Binder design variants against an Actinomycetes HIT family protein

The target was a HIT family protein from Actinomycetes: MSTIFSKIIAGEIPGQFVWADDVCVVMATIEPVRPGHVMVVPRAEVAKFNEVDAGDFGHMMRVAQIVASAQEKAFGVPRAVVAILGFEVPHTHVHVIPAESEEAARFSDAVAAPAEEIAAAMDKLRAALIETGYADQVAAAR

The starting binder was: SDLFVEVYRLLARDLPPMDAHELFLRIYFMHIRAVKRGAGEAGLNAVKEEVKALVREYVRAGRLSREVVEQVDRLLDEIFEAAKREARRRQ

Computed backbone of the complex, before any changes:
């Protein structure tokens, strides 16, 4: 049985995406720790990040770098926090969280947000990704 | 068939796609969190009732029909019964 992330990627259940390429997508979480919190998710369904194809994982981490820079621009924050957990969904996902401080690593602060607030944050992030040269990957996510 | 995808599809008959998505994922994560923390049958039943109460708020708001909710309730019963069988097997 495929994971919830695989179902979202396949379009069986909708998601809010800001980036798509042949290796991965970047999608919103419904429980952001901070506005603009997203996840880089490989298309390959691999439970543990240390078992993802090394080339794919390297690419995903470069995508996380690009997303972090776009978050700084979109949300006016000095940094992003990056974390890989995986205890709830057995499908590797790299959290990238706009951060004013290390408190953005506090996942107990994650709270469900209204879909329209998440959509507005994703629009800001899409605009920043386009402005920094990644319009094709944003368009592929639509 | 995937029972959770069926739950999403039922909700999406009455709700706009992103509202159905939001409610569905709340249901999904309430379930998966109960399973992952090792809830026994009583704990799983309590979470099922919380999920059903959440869905009933949408009926009271006029956003979900009773027909859709009755079908969702049957699927939730199946989903949580499977979780309870798995919990007993781990004993």
């Amino acid at each position: 049985m495929s994971t919830i992330f695989s179902k979202i990627i396949a379009g069986e259940i909708p998601g809010q995406f800001v980036w798509a390429d042949d290796v991965c997508v970047v999608m919103a979480t419904i429980e952001p720790v901070r506005p603009g919190h997203v996840m880089v998710v490989p298309r390959a369904e691999v439970a543990k990040f240390n078992e993802v194809d090394a080339g794919d994982f390297g690419h995903m981490m470069r995508v996380a770098q690009i997303v972090a820079s776009a978050q700084e621009k979109a949300f006016g924050v000095p940094r992003a926090v990056v974390a890989i957990l995986g205890f709830e969904v057995p499908h590797t996902h790299v959290h990238v969280i706009p951060a004013e401080s290390e408190e953005a690593a506090r996942f107990s602060d994650a709270v469900a947000a209204p879909a329209e607030e998440i959509a507005a944050a994703m629009d800001k992030l899409r605009a920043a990704l386009i402005e920094t040269g990644y319009a094709d990957q944003v368009a592929a996510a639509r | 068939s995937d029972l959770f995808v069926e739950v999403y599809r039922l909700l999406a008959r009455d709700l706009p796609p992103m509202d159905a998505h939001e409610l569905f994922l709340r249901i999904y994560f309430m379930h998966i969190r109960a399973v992952k923390r090792g809830a026994g049958e009583a704990g799983l039943n309590a979470v099922k009732e919380e999920v059903k109460a959440l869905v009933r708020e949408y009926v009271r708001a006029g956003r979900l029909s009773r027909e859709v909710v009755e079908q969702v309730d049957r699927l939730l019963d199946e989903i949580f019964e499977a979780a309870k069988r798995e919990a007993r097997r781990r004993q």

Nothing was measured in a laboratory; every structure and outcome came from a prediction model.

Trial 1 changed the binder's Y to R at position 8 and Y to W at position 28. Computed binding went down against the reference, meaning the best design so far, here the starting binder. Y8 had rested on target I13 and P14, and Y28 on target I4. The variant could not be placed reliably, so a poor fit of charge or extra bulk on these nonpolar residues was only an inference.

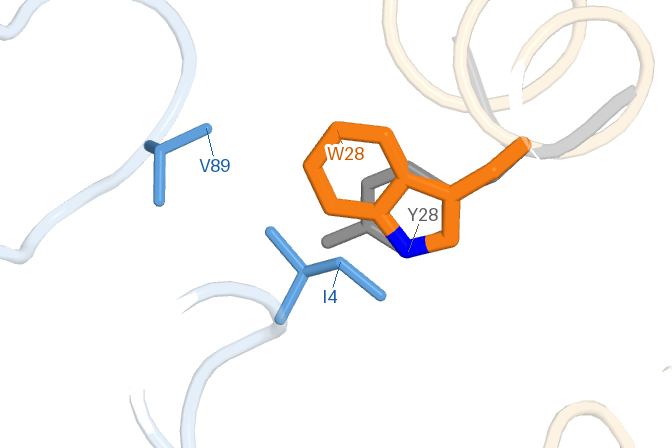
Y to W at position 28 near target I4 and V89, overlaid on the reference pose, with the old side chain gray, the new one orange and target residues blue. These views use one predicted model apiece and draw its polar contacts as dashes; the text counts only contacts that most of the models share.

Trial 2 changed P to E at position 17, F to W at position 29 and R to E at position 33, and was predicted to bind worse. Binder P17 had grazed target P14, F29 had touched target V89, and R33 had formed salt bridges with target E31 and E88. No dependable pose emerged, but glutamate facing those two acids would plausibly turn attraction into repulsion.

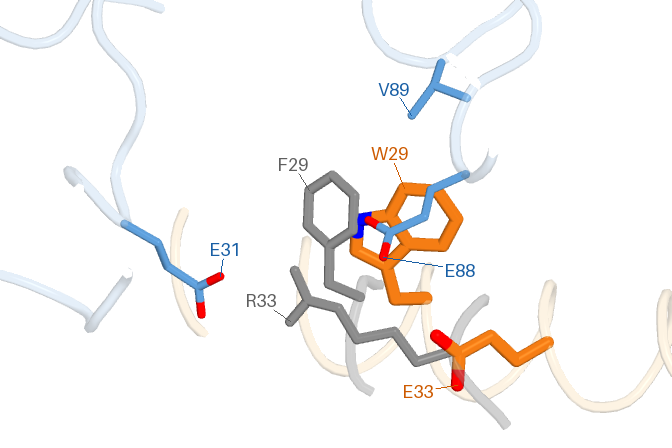
F to W at position 29 and R to E at position 33, with target E31, E88 and V89.

Trial 3, V to N at position 5 and K to Y at position 36, reduced predicted binding. Binder V5 had leaned on target K7, while K36 hardly reached target F87 and E88. Losing valine's nonpolar contact may have mattered, although the new arrangement was uncertain.

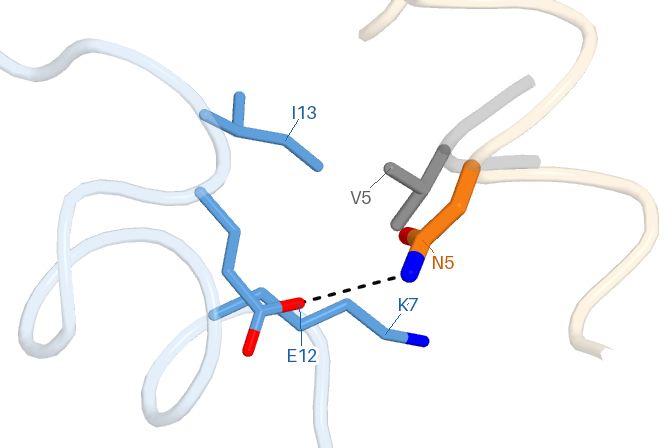
V to N at position 5, with target K7, E12 and I13.

Trial 4 changed E to N at position 22, L to Y at position 25 and I to S at position 32. Computed binding went up sharply, and all three changes entered the reference. Binder E22 had only skimmed the target, whereas N22 lay against target P114 and hydrogen-bonded to E116 and the backbone of A115. Binder Y25 kept leucine's contact with target I30, lost I4, and took over a hydrogen bond to the target's P14 backbone from binder H21. Binder S32 gave up a marginal contact with target E88. Replacing an acid with an amide near target E116 may have helped, but no change was tested alone.

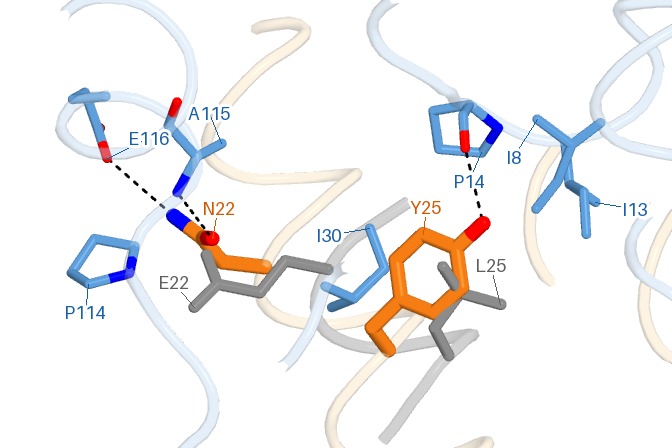
L to Y at position 25 and E to N at position 22, with target P14, I30, P114, A115 and E116.

Trial 5 changed Y to I at position 8 and Y to P at position 28, and was predicted to bind far worse than the new reference. The tyrosines had covered target I13, P14 and I4. The model settled on no pose; proline, which lacks a backbone hydrogen-bond donor, may also have disrupted the binder's second helix.

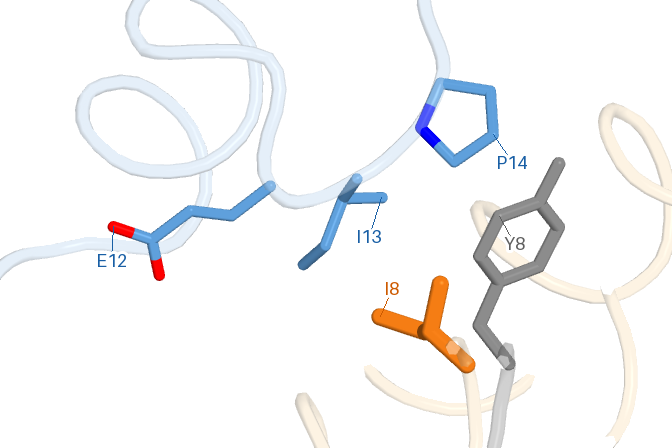
Y to I at position 8, with target E12, I13 and P14.

Trial 6 changed V to S at position 5 and F to V at position 29, and predicted binding was greatly reduced. Binder V5 had contacted target K7 and E12, and F29 target I30 and E31. Smaller side chains might have left both patches uncovered, though there was no trustworthy structure to check.

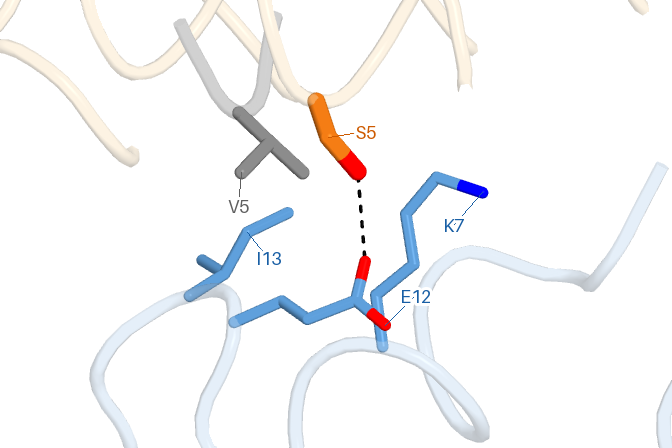
V to S at position 5, with target K7, E12 and I13.

Trial 7, M to D at position 18 and D to R at position 19, was much less likely to bind, by the model. Binder M18 had sat against target A115 and E116, with D19 near that same acid. Arginine might have relieved one repulsion while the new aspartate created another, but the variant's placement was unresolved.

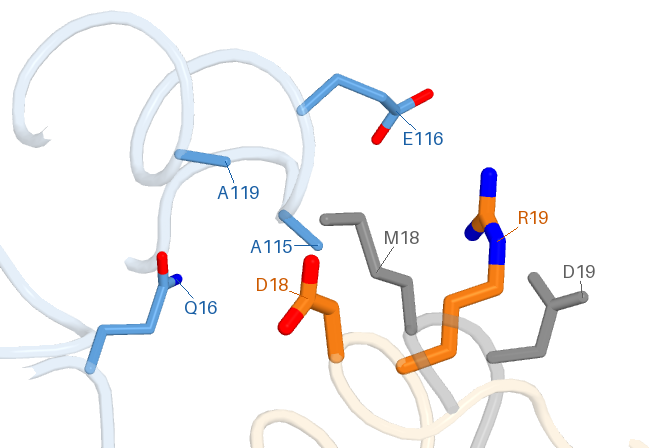
M to D at position 18 and D to R at position 19, with target Q16, A115 and E116.

Trial 8 changed Y to N at position 28 and R to W at position 33, and computed binding went down steeply. The changes removed the ring on target I4 and the charge paired with target E31. Either loss could have been responsible, and the new contacts could not be assigned.

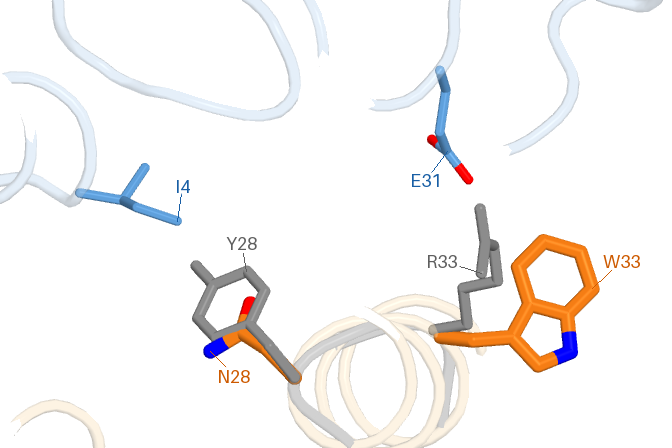
R to W at position 33 and Y to N at position 28, overlaid on the reference pose, with target I4 and E31.

Trial 9, M to K at position 18 and F to R at position 29, was expected to reduce affinity greatly. The old side chains had lain against target A115 and E116, and target I30 and E31, respectively. No reliable pose resulted. Despite the nearby acids, positive charges apparently could not replace nonpolar packing at one or both sites.

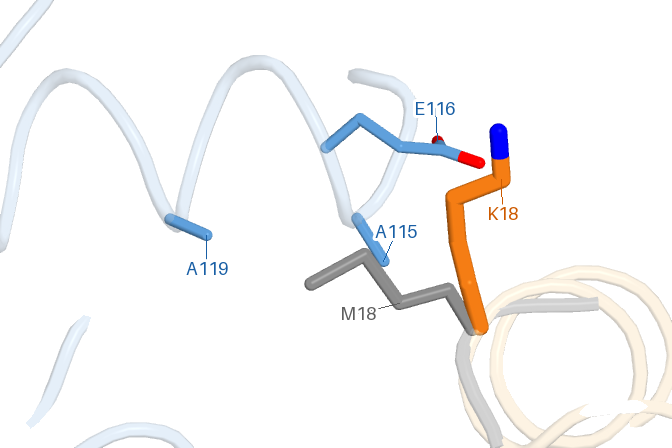
M to K at position 18, overlaid on the reference pose, with target A115, E116 and A119.

Trial 10 changed D to F at position 2 and H to M at position 21. Predicted binding was essentially unchanged, so the reference stayed. Binder F2 lost aspartate's salt bridge to target K7 but still touched it and reached I13. Binder M21 added target Q16 to histidine's contacts with P14 and A115. Target I13 also met binder V5 instead of Y8. Gains and losses may have cancelled.

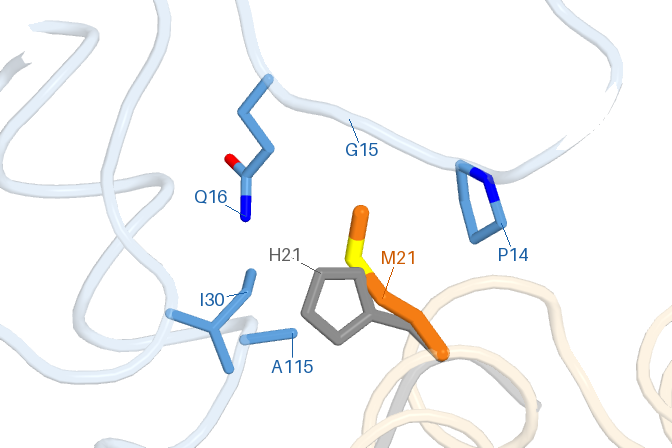
H to M at position 21, with target P14, Q16 and A115.

Trial 11 changed V to Y at position 5 and Y to I at position 8, and was predicted to bind far worse. The model could not position the variant with confidence. A ring may have crowded valine's place beside target K7 and E12, or isoleucine may have covered target I13 and P14 poorly.

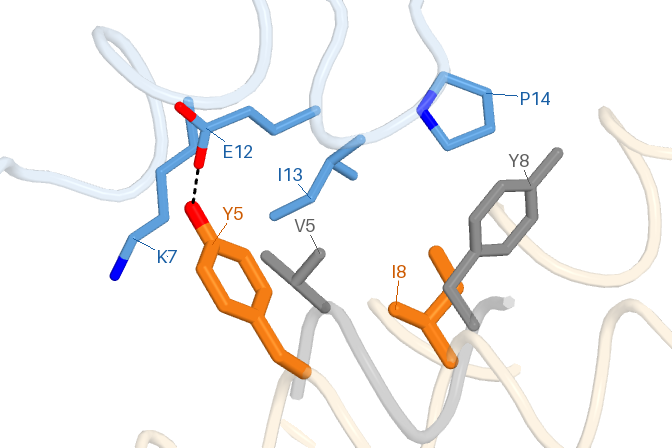
Y to I at position 8 and V to Y at position 5, with target K7, E12, I13 and P14.

Trial 12, Y to F at position 8 and R to Y at position 33, strongly reduced predicted binding. Phenylalanine preserved the ring that had met target I13 and P14, making the lost salt bridge to target E31 a likelier cause. With the pose uncertain, however, a role for the missing hydroxyl remained possible.

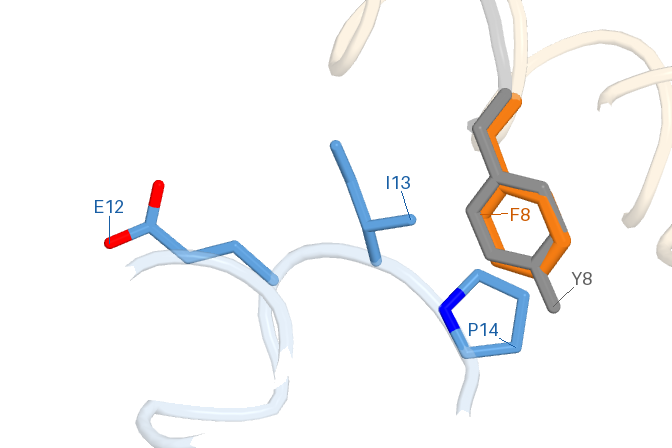
Y to F at position 8, with target E12, I13 and P14.

Trial 13 changed H to A at position 21 and N to Q at position 22. Predicted binding improved, and this became the reference. Binder A21 kept target P14 but released A115. The longer Q22 traded asparagine's contacts for packing against target I30 and A115 and a hydrogen bond to the A113 backbone. Binder M18 shifted from target E116 to P14 and Q16, binder D19 no longer sat near E116, and binder F24 regained target I4. The small alanine may have allowed this reseating.

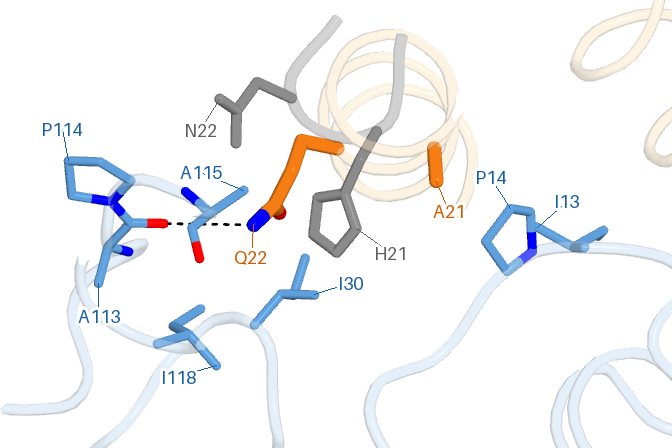
N to Q at position 22 and H to A at position 21, with target P14, I30, A113 and A115.

Trial 14, F to V at position 24 and S to I at position 32, was expected to enhance affinity, and both changes were kept. Binder F24 had contacted target I4 and I13, whereas V24 only brushed I13. The restored I32 settled against target E88, and binder V5 regained target E12. With contacts both lost and gained, the structures did not clearly explain the improvement.

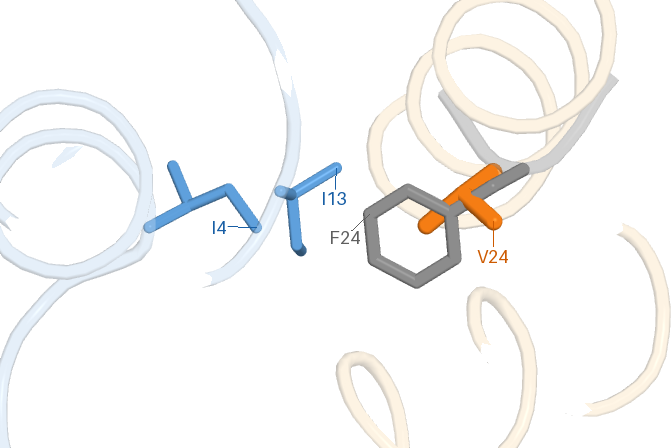
F to V at position 24, with target I4 and I13.

Trial 15 changed Q to Y at position 22 and Y to L at position 25. Computed binding went up, giving a new reference. Binder Y22 kept glutamine's contacts and hydrogen bond and added packing against target A113. Binder L25 held target I4, I8 and I30 but lost I13 and the hydrogen bond to P14, while binder V24 closed onto I13. That bond thus appeared dispensable, at least with tyrosine at position 22.

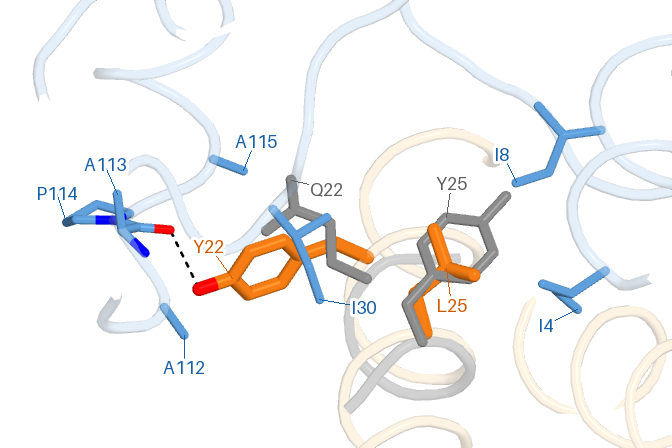
Q to Y at position 22 and Y to L at position 25, with target I4, I8, I30, A113 and A115.

Trial 16 changed V to D at position 5, P to R at position 17 and L to F at position 44, and was less likely to bind, by the model. Binder D5 formed a salt bridge with target K7, but lost valine's packing on E12 and I13 and put a negative charge near E12, which may have outweighed the gain. Binder R17 met target P14, binder V24 lost target I13, and position 44 had no lasting target contact before or after.

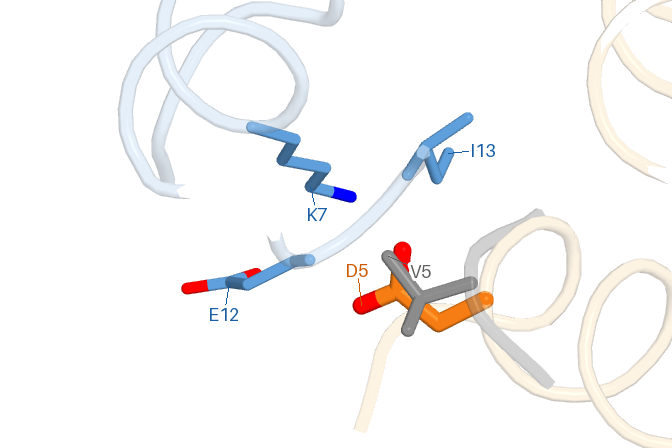
V to D at position 5, with target K7, E12 and I13.

Trial 17 changed S to G at position 1, Y to L at position 8 and M to T at position 18, and predicted binding was reduced. Binder S1 had scarcely reached the target, and L8 still covered target I13 and P14. Binder T18, however, lost methionine's contacts with target P14, G15 and Q16, suggesting it was too short. Binder V5 also slipped off target E12, and V24 off target I13.

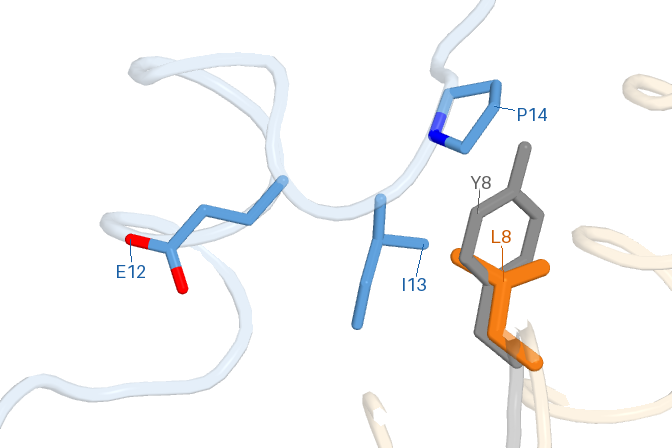
Y to L at position 8, with target E12, I13 and P14.

Trial 18, V to D at position 5 and Y to F at position 8, was predicted to bind worse. Binder F8 retained target I13 and P14, while D5 again paired with target K7 close to the negative E12. Binder Y22 lost its packing on target A113, and V24 on target I13. Together with trial 16, this cast suspicion on aspartate without isolating it.

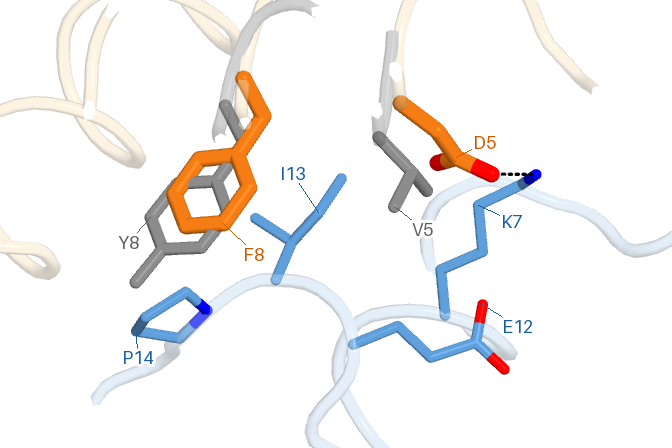
V to D at position 5 and Y to F at position 8, with target K7, E12, I13 and P14.

The best design came from trial 15 and was predicted to bind far better than the start: SDLFVEVYRLLARDLPPMDAAYLVLRIYFMHIRAVKRGAGEAGLNAVKEEVKALVREYVRAGRLSREVVEQVDRLLDEIFEAAKREARRRQ

Its interface was modelled with confidence, and its net changes were H to A at position 21, E to Y at position 22 and F to V at position 24.

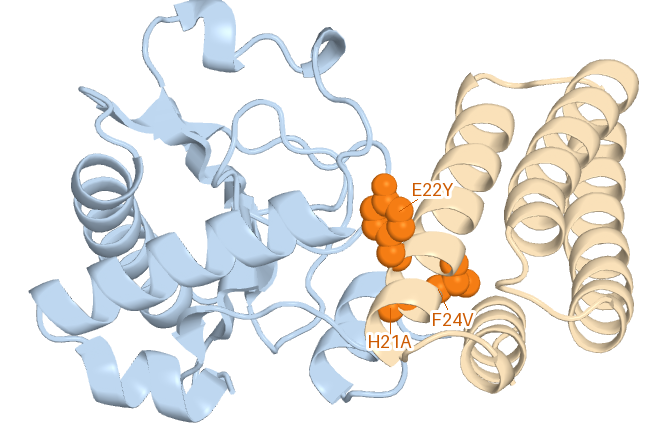
The final complex, with the target pale blue, the binder pale orange and side chains that differ from the start as orange spheres.

The predictions favored a largely nonpolar binder face over target I4, I8, I13, P14 and I30. On the binder's first helix, that meant compact V5 and aromatic Y8. On the second, it meant long, uncharged M18, small A21 and V24, hydrophobic L25, and rings at 28 and 29, the latter against target V89. Position 22 did best with tyrosine, which combined packing with a hydrogen bond to the target's A113 backbone. Binder R33 paired with target E31 and E88, while the bridge from binder D2 to target K7 appeared replaceable. Binder R26 contacted target I30 and A112 but was never varied.

The predictions disfavored variants that removed binder R33, replaced Y8, Y28 or F29, put polar or bulky residues at position 5, or put short or charged ones at position 18. Because every trial combined changes, each single-position preference remained an inference.